# Side-chain swaps in a minibinder against a DUF4402 protein

The target is a DUF4402 domain-containing protein from unclassified Roseateles.

Target sequence: MSPSSWPSTEARRRRIFRLAFPLFLLLAFSPSGGQSISSSINMSFGSFSAGGGGTISLTAGGARTKTGGVLLTSQGALPAAAQFTLSGTPSANVVISLPLDGTTQLDDGSGHFMALNSFVSSPGPVGTLSGGGTLMLSVGATLTVGNLQAPGSYSGFFTVTINYE

Starting binder sequence: MKRIYAIYMLFLEEGSDGIWYGRFLGNRAIVVDDDDDDEEELEEEFERARREFREEMRRLLEQ

The predicted pose of the binder on its target:
């Protein structure tokens, strides 16, 4: 049973749950009419060593770069920008709003943080659905990693807002 | 006009080797019509989504 599951379909809400890593988990969600969004790829900064601290940036195209003393490594998940498919009225315009700098952080629950800033999207800030009523949206961001970043597990939330015009 | 909120949870964990690894938990979508202005209901939907993500994260950390 999906505990705390989304309401079924009356609000067009869909649960996008953690997926084992098979390709077919790019599953279609409710095919109900109107506007919707489905996730294709989750954002990942890949693996890295904090080193002397710095930043790790993901472009909307999924390219990973760094500044400072962070060391990028190739262990575990590959870096990726978040990817979504928007659905709605063919050729409709959408306005994409990303988190403002200074509003998003990952925390370890013990008073230590990594900031997440410089969100970018492709397209953006305006996109147009195709003649088939879809649009691929990619989102990147920049993670700040501290010198001597306290070890542990860090998590946080961010929200991408899509307004259909 | 409709608005969609796509809520993401990002999760990073430092392994015993000193390397930070991302684990991602996916996202949730909340769809809101412009003529629906019930802020309390919207806040409850956000909180439910966050709670579900935190429960999933806790389960993953206990593996």
């Amino acid at each position: 049973m999906s505990p705390s599951s989304w309401p079924s379909t009356e609000a067009r809400r869909r649960r996008i749950f953690r997926l084992a890593f098979p390709l077919f988990l790019l599953l279609a969600f409710s095919p109900s009419g109107g506007q919707s969004i489905s996730s294709s790829i989750n954002m990942s900064f890949g693996s890295f060593s904090a080193g002397g601290g710095g930043t790790i940036s993901l472009t909307a195209g999924g390219a990973r770069t760094k500044t400072g003393g962070v060391l990028l490594t190739s262990q575990g998940a590959l870096p990726a920008a978040a990817q979504f498919t928007l659905s709605g009225t063919p050729s409709a315009n959408v306005v994409i709003s990303l988190p403002l700098d200074g509003t998003t952080q990952l925390d370890d629950g013990s008073g230590h943080f990594m900031a997440l800033n410089s969100f970018v999207s492709s397209p953006g800030p305006v996109g147009t659905l195709s003649g088939g009523g879809t649009l691929m949206l990619s989102v990147g961001a920049t993670l700040t990693v501290g010198n001597l970043q306290a070890p542990g597990s860090y998590s946080g939330f961010f929200t991408v807002t899509i307004n259909y015009e | 006009m409709k608005r969609i909120y796509a809520i993401y949870m990002l999760f990073l964990e430092e392994g015993s080797d000193g390397i930070w690894y991302g684990r991602f938990l996916g996202n949730r979508a909340i769809v809101v019509d412009d003529d629906d202005d019930d802020e309390e209901e919207l806040e409850e939907e956000f909180e439910r989504a966050r709670r579900e993500f935190r429960e999933e994260m806790r389960r993953l950390l206990e593996q």

None of these binders has been made or tested, and all structures and binding effects are predictions.

## 1. p.Arg28Glu

With p.Arg28Glu in its third strand, the candidate is expected to be a weaker binder than the baseline, the best design so far and here the starting sequence. Arg28 rests against target Trp6, whereas Glu28 meets target Phe24, and the binder shifts. Arginine's flat, positive end suits an aromatic ring, so losing that pairing may be the cost.

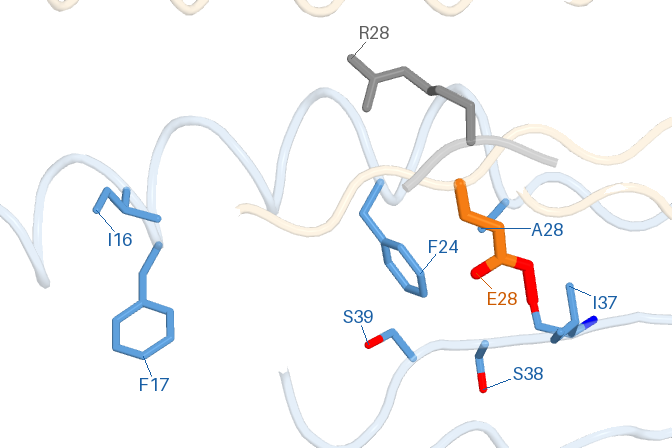
p.Arg28Glu with target Ile16, Phe17 and Phe24, showing the old side chain in gray, the new in orange and target residues in blue. Only one of the repeated predictions is pictured each time, with dashes for its possible hydrogen bonds; the text goes by what most predictions agree on, which may be fewer bonds.

## 2. p.Ile30Glu and p.Glu45Ala

Combining p.Ile30Glu in the third strand with p.Glu45Ala in the helix gives a candidate far inferior by the score. Neither original residue has a consistent contact with the target, yet the complex can no longer be modelled with confidence. A charge replacing a hydrophobic strand residue might disturb the binder's own fold, though either swap could be responsible.

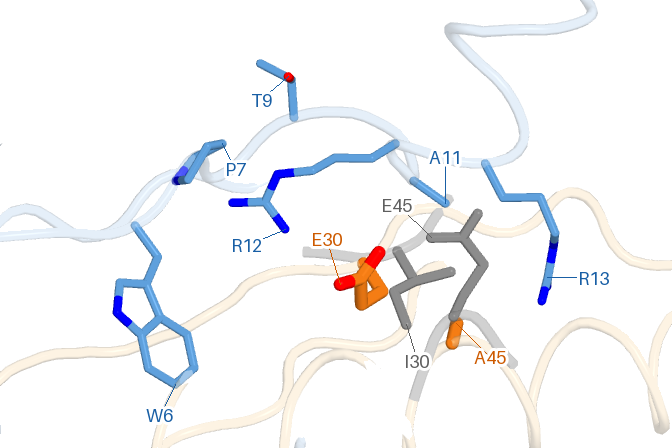
p.Ile30Glu and p.Glu45Ala, with target Trp6, Arg12 and Arg13.

## 3. p.Arg28Tyr and p.Ala49Leu

A weaker binder is expected from p.Arg28Tyr together with the helix swap p.Ala49Leu. Tyr28 gives up the contact with target Trp6 and finds no lasting replacement, while position 49 engages the target in neither form. The binder moves and gains contacts elsewhere, including Ala6 with target Ile37, but these apparently do not compensate.

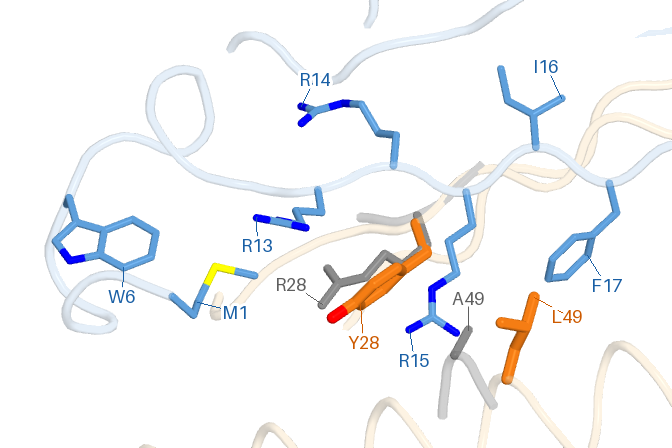
p.Arg28Tyr and p.Ala49Leu, with target Trp6, Ile16 and Phe17.

## 4. p.Tyr8Leu

The first-strand swap p.Tyr8Leu leaves the score essentially unchanged, and the baseline stays. Leu8 loses target Ala82 but still touches target Phe84 and Phe158, keeping the backbone hydrogen bond to the latter. An aromatic ring seems dispensable here.

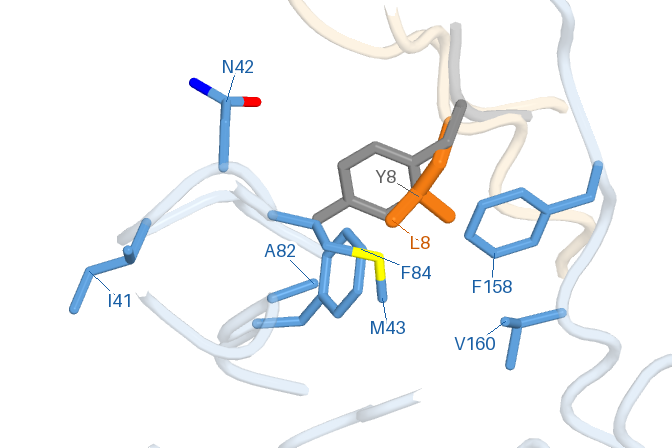
p.Tyr8Leu, with target Ala82, Phe84 and Phe158.

## 5. p.Arg28Tyr and p.Ile30Met

Paired with p.Ile30Met, p.Arg28Tyr yields a candidate inferior by the score. Tyr28 only grazes target Ile16 and Phe17, and Met30, like the isoleucine, forms no persistent contact. All three candidates lacking Arg28 lose its contact with target Trp6 and sit differently, which suggests that the arginine helps position the starting binder.

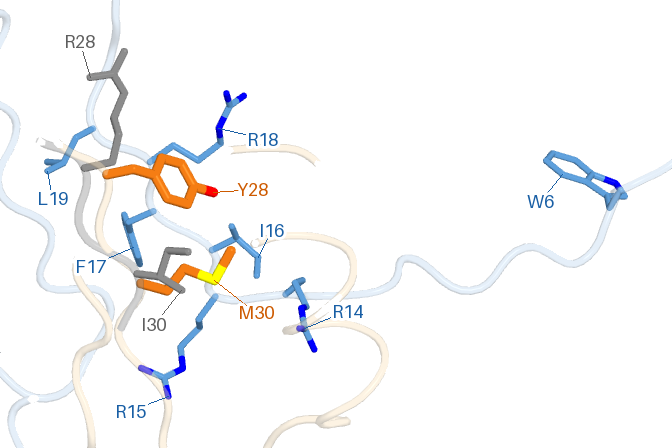
p.Arg28Tyr and p.Ile30Met, with target Trp6, Ile16 and Phe17.

## 6. p.Trp20Gln

The candidate carrying p.Trp20Gln, in the second strand, is expected to be a much weaker binder. Trp20 nestles among target Phe48, Met114, Gln149, Ala150, Pro151 and Tyr154, and its backbone pairs with that of Phe48. Gln20 has only a backbone hydrogen bond to target Ala50, and the binder docks differently. A flexible polar side chain probably cannot replace a ring that anchors the binder in this largely hydrophobic site.

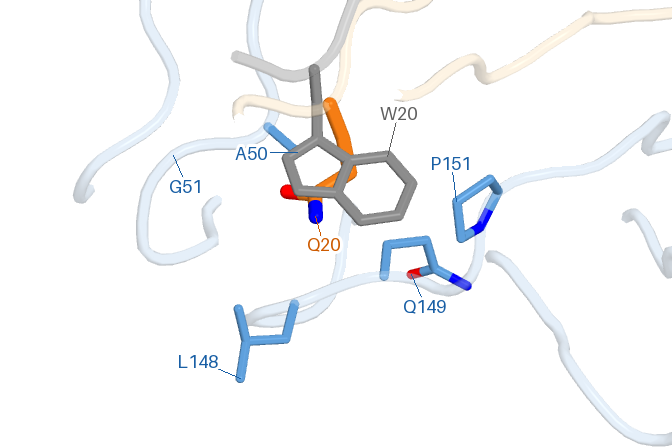
p.Trp20Gln, with the old binder overlaid on the new pose near target Ala50, Gln149 and Pro151.

## 7. p.Leu10Phe and p.Leu25Met

Together, p.Leu10Phe in the first strand and p.Leu25Met in a loop are inferior by the score. Leu10 lies against target Met43, Leu116 and Phe158. Phe10 keeps Met43 but trades the other two for target Phe45 and Leu106, perhaps because a rigid ring fits this pocket less well. Position 25 holds no contact before or after, although its swap may still contribute.

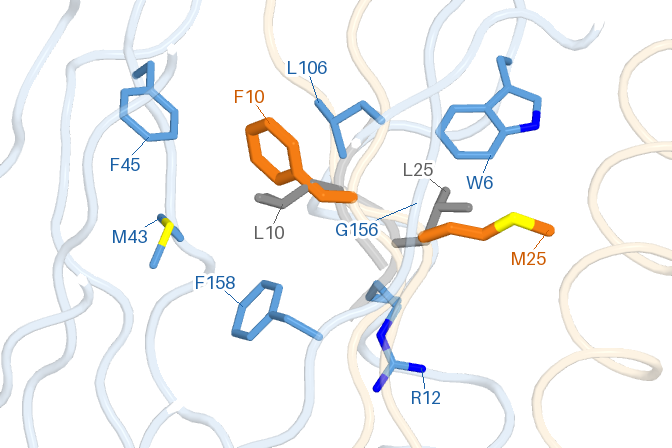
p.Leu10Phe and p.Leu25Met, with target Met43, Phe45, Leu106 and Phe158.

## 8. p.Tyr8Thr and p.Trp20Tyr

With p.Tyr8Thr and p.Trp20Tyr, the candidate is expected to be a stronger binder, and both swaps enter the baseline. Thr8 releases target Ala82 and Phe84 but keeps its packing and backbone bond with target Phe158. Tyr20 covers less surface than tryptophan, yet retains target Phe48, Met114 and Tyr154 and adds a hydrogen bond to the backbone of target Ala150. Threonine's preference for strands and tyrosine's hydroxyl could each help, and their effects are not separated.

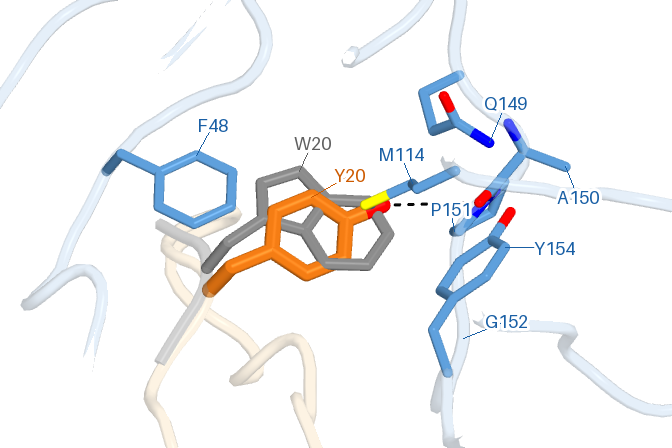
p.Trp20Tyr, with target Phe48, Met114, Ala150 and Tyr154.

## 9. p.Thr8Lys

By the score, p.Thr8Lys is far inferior. Lys8 preserves the contacts with target Phe158, reaches target Phe84 and hydrogen-bonds to target Ser39 and Asn42, so the contacts alone do not explain the result. Tyrosine, leucine and threonine are all uncharged, and the penalty may come from partly burying a charge beside two phenylalanines.

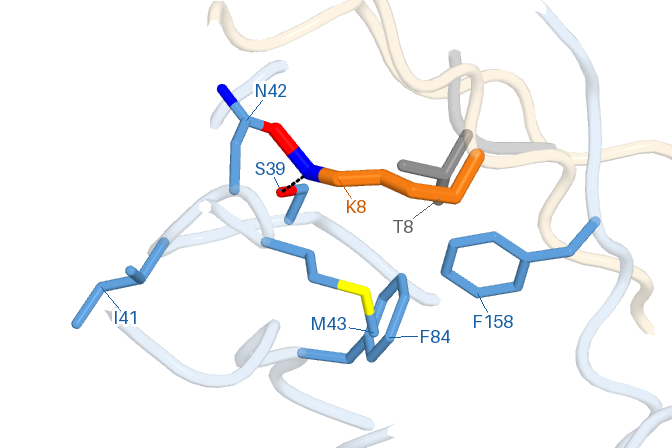
p.Thr8Lys, with target Ser39, Asn42, Phe84 and Phe158.

## 10. p.Leu12Trp and p.Tyr20Trp

Introducing p.Leu12Trp in the first strand while reverting with p.Tyr20Trp is expected to make a weaker binder. Trp12 keeps leucine's contacts with target Phe48 and Met114 but exchanges target Leu106 for Phe45 and Gly46. Trp20 regains its broad footprint and forfeits the hydrogen bond to target Ala150. That loss could matter, as could crowding by two large rings around the same target residues.

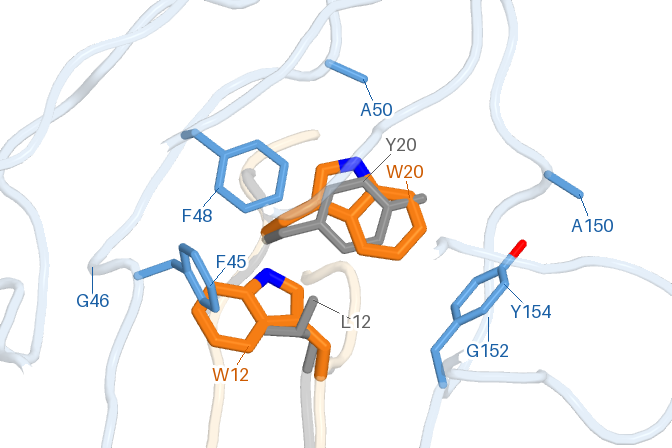
p.Leu12Trp and p.Tyr20Trp, with target Phe45, Phe48, Ala150 and Tyr154.

## 11. p.Gly18Ala and p.Phe24Ala

The candidate with p.Gly18Ala in the second strand and p.Phe24Ala in the following loop is inferior by the score. Gly18 brushes target Phe48 and Ser49, and Ala18 only Ser49. Binder position 24 still touches target Asn42, though with a much smaller side chain. Binder Glu14 also loses its backbone pairing with target Gly152, but these modest changes do not identify a cause.

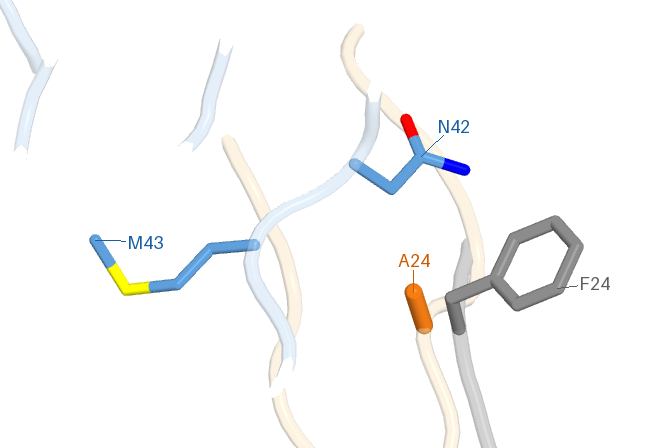
p.Phe24Ala, with target Asn42 and Met43.

## 12. p.Ala6Val and p.Arg50Leu

A much weaker binder is expected when p.Ala6Val in the first strand accompanies p.Arg50Leu in the helix. Val6 adds target Phe84 to alanine's contact with target Ile37. Leu50 still touches target Phe157, but binder Phe53 and Arg54 both lose that ring. Loosened helix packing is a plausible cause, although neither swap is tried alone.

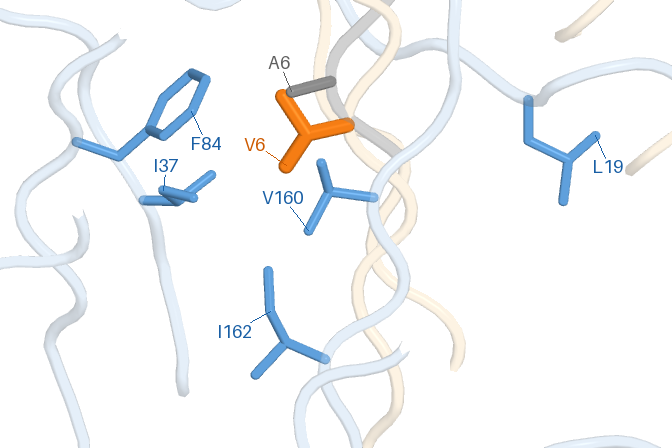
p.Ala6Val, with target Ile37, Phe84 and Val160.

## 13. p.Ile19Ser and p.Tyr20Met

The adjacent swaps p.Ile19Ser and p.Tyr20Met leave the candidate far inferior by the score. Ile19 lies along target Ser47, Phe48 and Ser49, whereas Ser19 just skims Ser49. Met20 abandons the tyrosine's site, touching target Pro151 and bonding to the backbone of target Ala50 in a different binding arrangement. The resemblance to Gln20 suggests that position 20 needs a ring, though the loss of Ile19 may add to the effect.

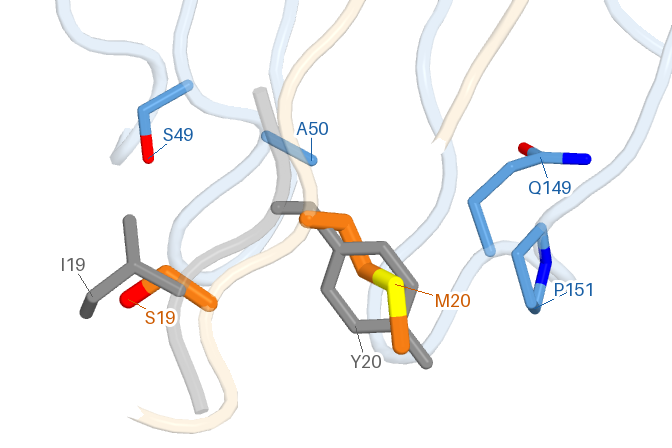
p.Ile19Ser and p.Tyr20Met, with the old binder overlaid on the new pose near target Ser49, Ala50 and Pro151.

## 14. p.Glu14Phe

Predicted binding is about the same after p.Glu14Phe in the first strand, so the baseline keeps its glutamate. Glu14 touches target Pro151 and hydrogen-bonds to the backbone of target Gly152. Phe14 drops those bonds and lies against both residues. The added nonpolar contact may roughly offset the lost polar ones.

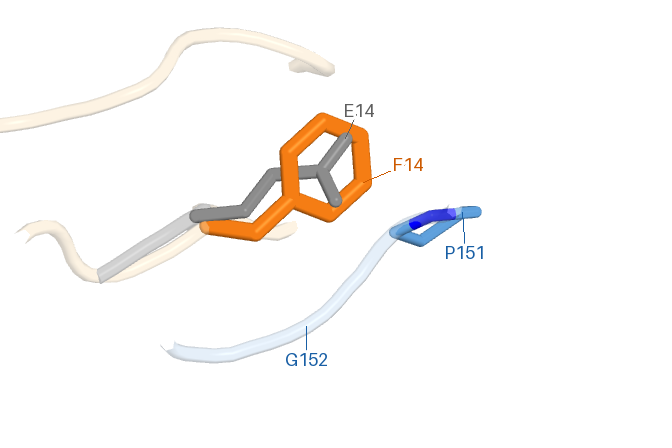
p.Glu14Phe, with target Pro151 and Gly152.

## 15. p.Leu10Phe and p.Asn27Gln

Combined with the loop swap p.Asn27Gln, p.Leu10Phe is expected to give a much weaker binder. Phe10 keeps target Leu106 and again turns to target Phe45, this time losing target Met43 and Phe158. The longer Gln27 still touches target Phe84 but loses asparagine's packing and hydrogen bond with target Ser39. Both Phe10 candidates give up packing against Phe158, consistent with a poor fit, though neither isolates the swap.

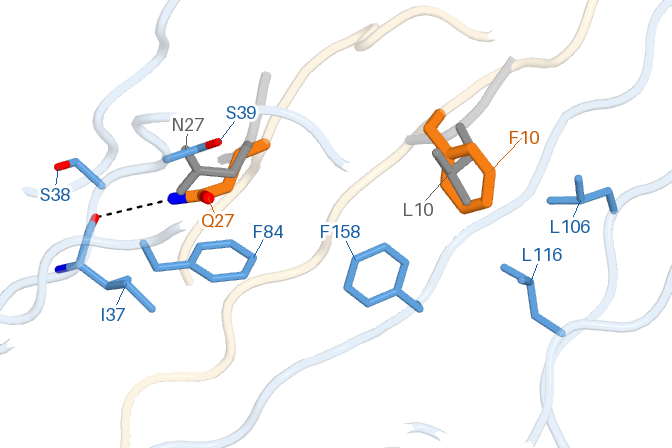
p.Leu10Phe and p.Asn27Gln, with target Ser39, Phe84, Leu106 and Phe158.

## 16. p.Gly22Pro

The second-strand swap p.Gly22Pro is superior by the score and joins the baseline. Gly22 scarcely reaches target Gly46, whereas the proline ring sits against it. Nearby, binder Phe24 gains target Ser44 and Ala77, although a few contacts elsewhere disappear. Proline probably fills the space beside the target's glycine, and it may also stiffen the binder's backbone in a suitable shape.

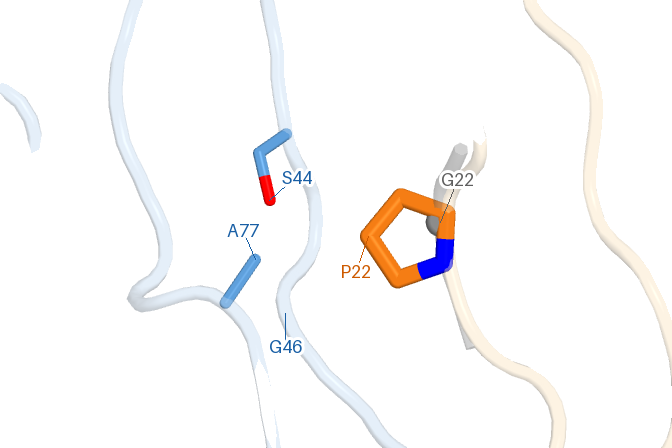
p.Gly22Pro, with target Ser44, Gly46 and Ala77.

## 17. p.Met1Ile and p.Gly26Trp

With p.Met1Ile at the amino terminus and p.Gly26Trp in a loop, the candidate is expected to be a weaker binder. Met1 rests on target Tyr164 and Glu165, while the shorter Ile1 only brushes Tyr164. Trp26 loses glycine's slight contact with target Asn42 and puts its ring to no consistent use at the interface. Reduced reach at the terminus or a strained loop could account for the decline.

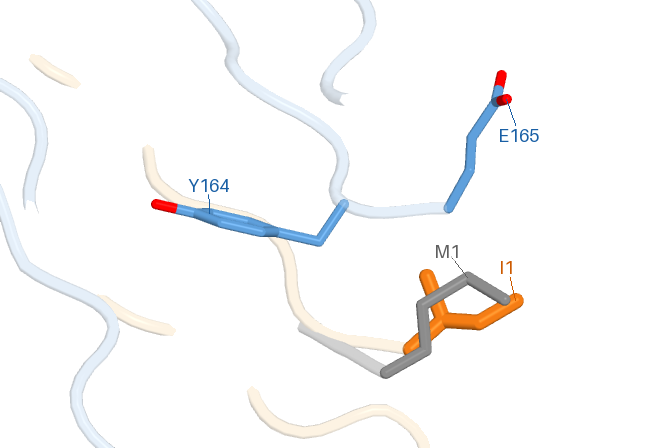
p.Met1Ile, with target Tyr164 and Glu165.

## 18. p.Ala6Ile and p.Leu10Ile

The candidate carrying p.Ala6Ile and p.Leu10Ile is superior by the score, and both swaps are kept. Ile6 retains the backbone bond to target Val160 and reaches target Ile37 and Phe84, which Ala6 misses in this baseline. Ile10 loses target Leu116 but holds Met43, Leu106 and Phe158. Binder Thr8 and Gly26 also gain hydrogen bonds to target Asn42. Isoleucine favors strands and may fill these hydrophobic sites well, but neither swap can take sole credit. Val6 reaches the same two residues in a candidate that fares poorly, so those contacts are no guarantee.

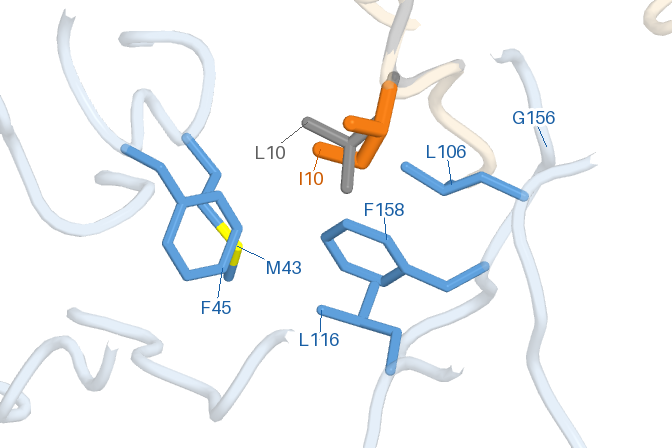
p.Leu10Ile, with target Met43, Leu106, Leu116 and Phe158.

## The resulting design

Candidate 18 is the best overall, carrying p.Ala6Ile, p.Tyr8Thr, p.Leu10Ile, p.Trp20Tyr and p.Gly22Pro. It is expected to be a much stronger binder than the starting design, and its interface is modelled with confidence.

Final binder sequence: MKRIYIITMIFLEEGSDGIYYPRFLGNRAIVVDDDDDDEEELEEEFERARREFREEMRRLLEQ

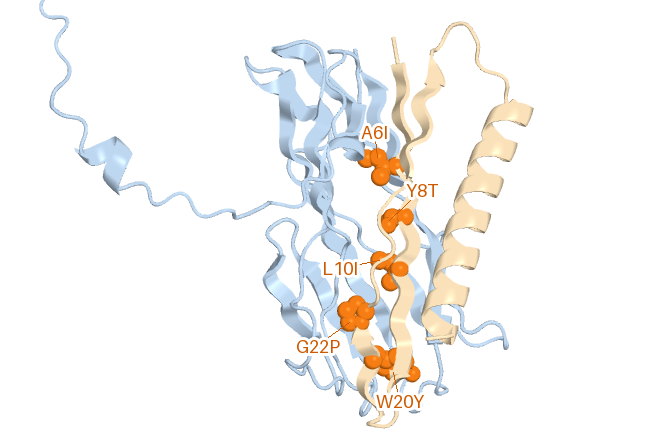
The final complex, with the target in pale blue, the binder in pale orange and side chains that differ from the start as orange spheres.

## What this target wants from a binder

The predictions favor a first strand that pairs with the target's backbone from Tyr154 to Tyr164, using binder positions 2, 4, 6, 8, 10 and 12. Aliphatic side chains suit positions 4, 6, 10 and 12, where three isoleucines and a leucine meet hydrophobic target residues such as Ile37, Phe84, Met43 and Leu106. Position 8 is best left uncharged, with threonine in the best design, while position 14 accepts either glutamate or phenylalanine.

In the binder's second strand, the predictions favor an aromatic anchor at position 20 against target Phe48, Met114 and Tyr154, with tyrosine also able to bond to target Ala150. Proline suits position 22, opposite target Gly46. In the helix, Arg50, Phe53 and Arg54 gather around target Phe157 and appear worth keeping.

The clearest swaps to avoid are lysine at binder position 8 and glutamine at 20, along with replacement of Arg28, whose evidence comes only from the starting design. Paired swaps also argue, less directly, against large rings at 10, 12 and 26, methionine at 20 and a charge at 30. Extra bulk or extra hydrogen bonds do not by themselves improve predicted binding to this target.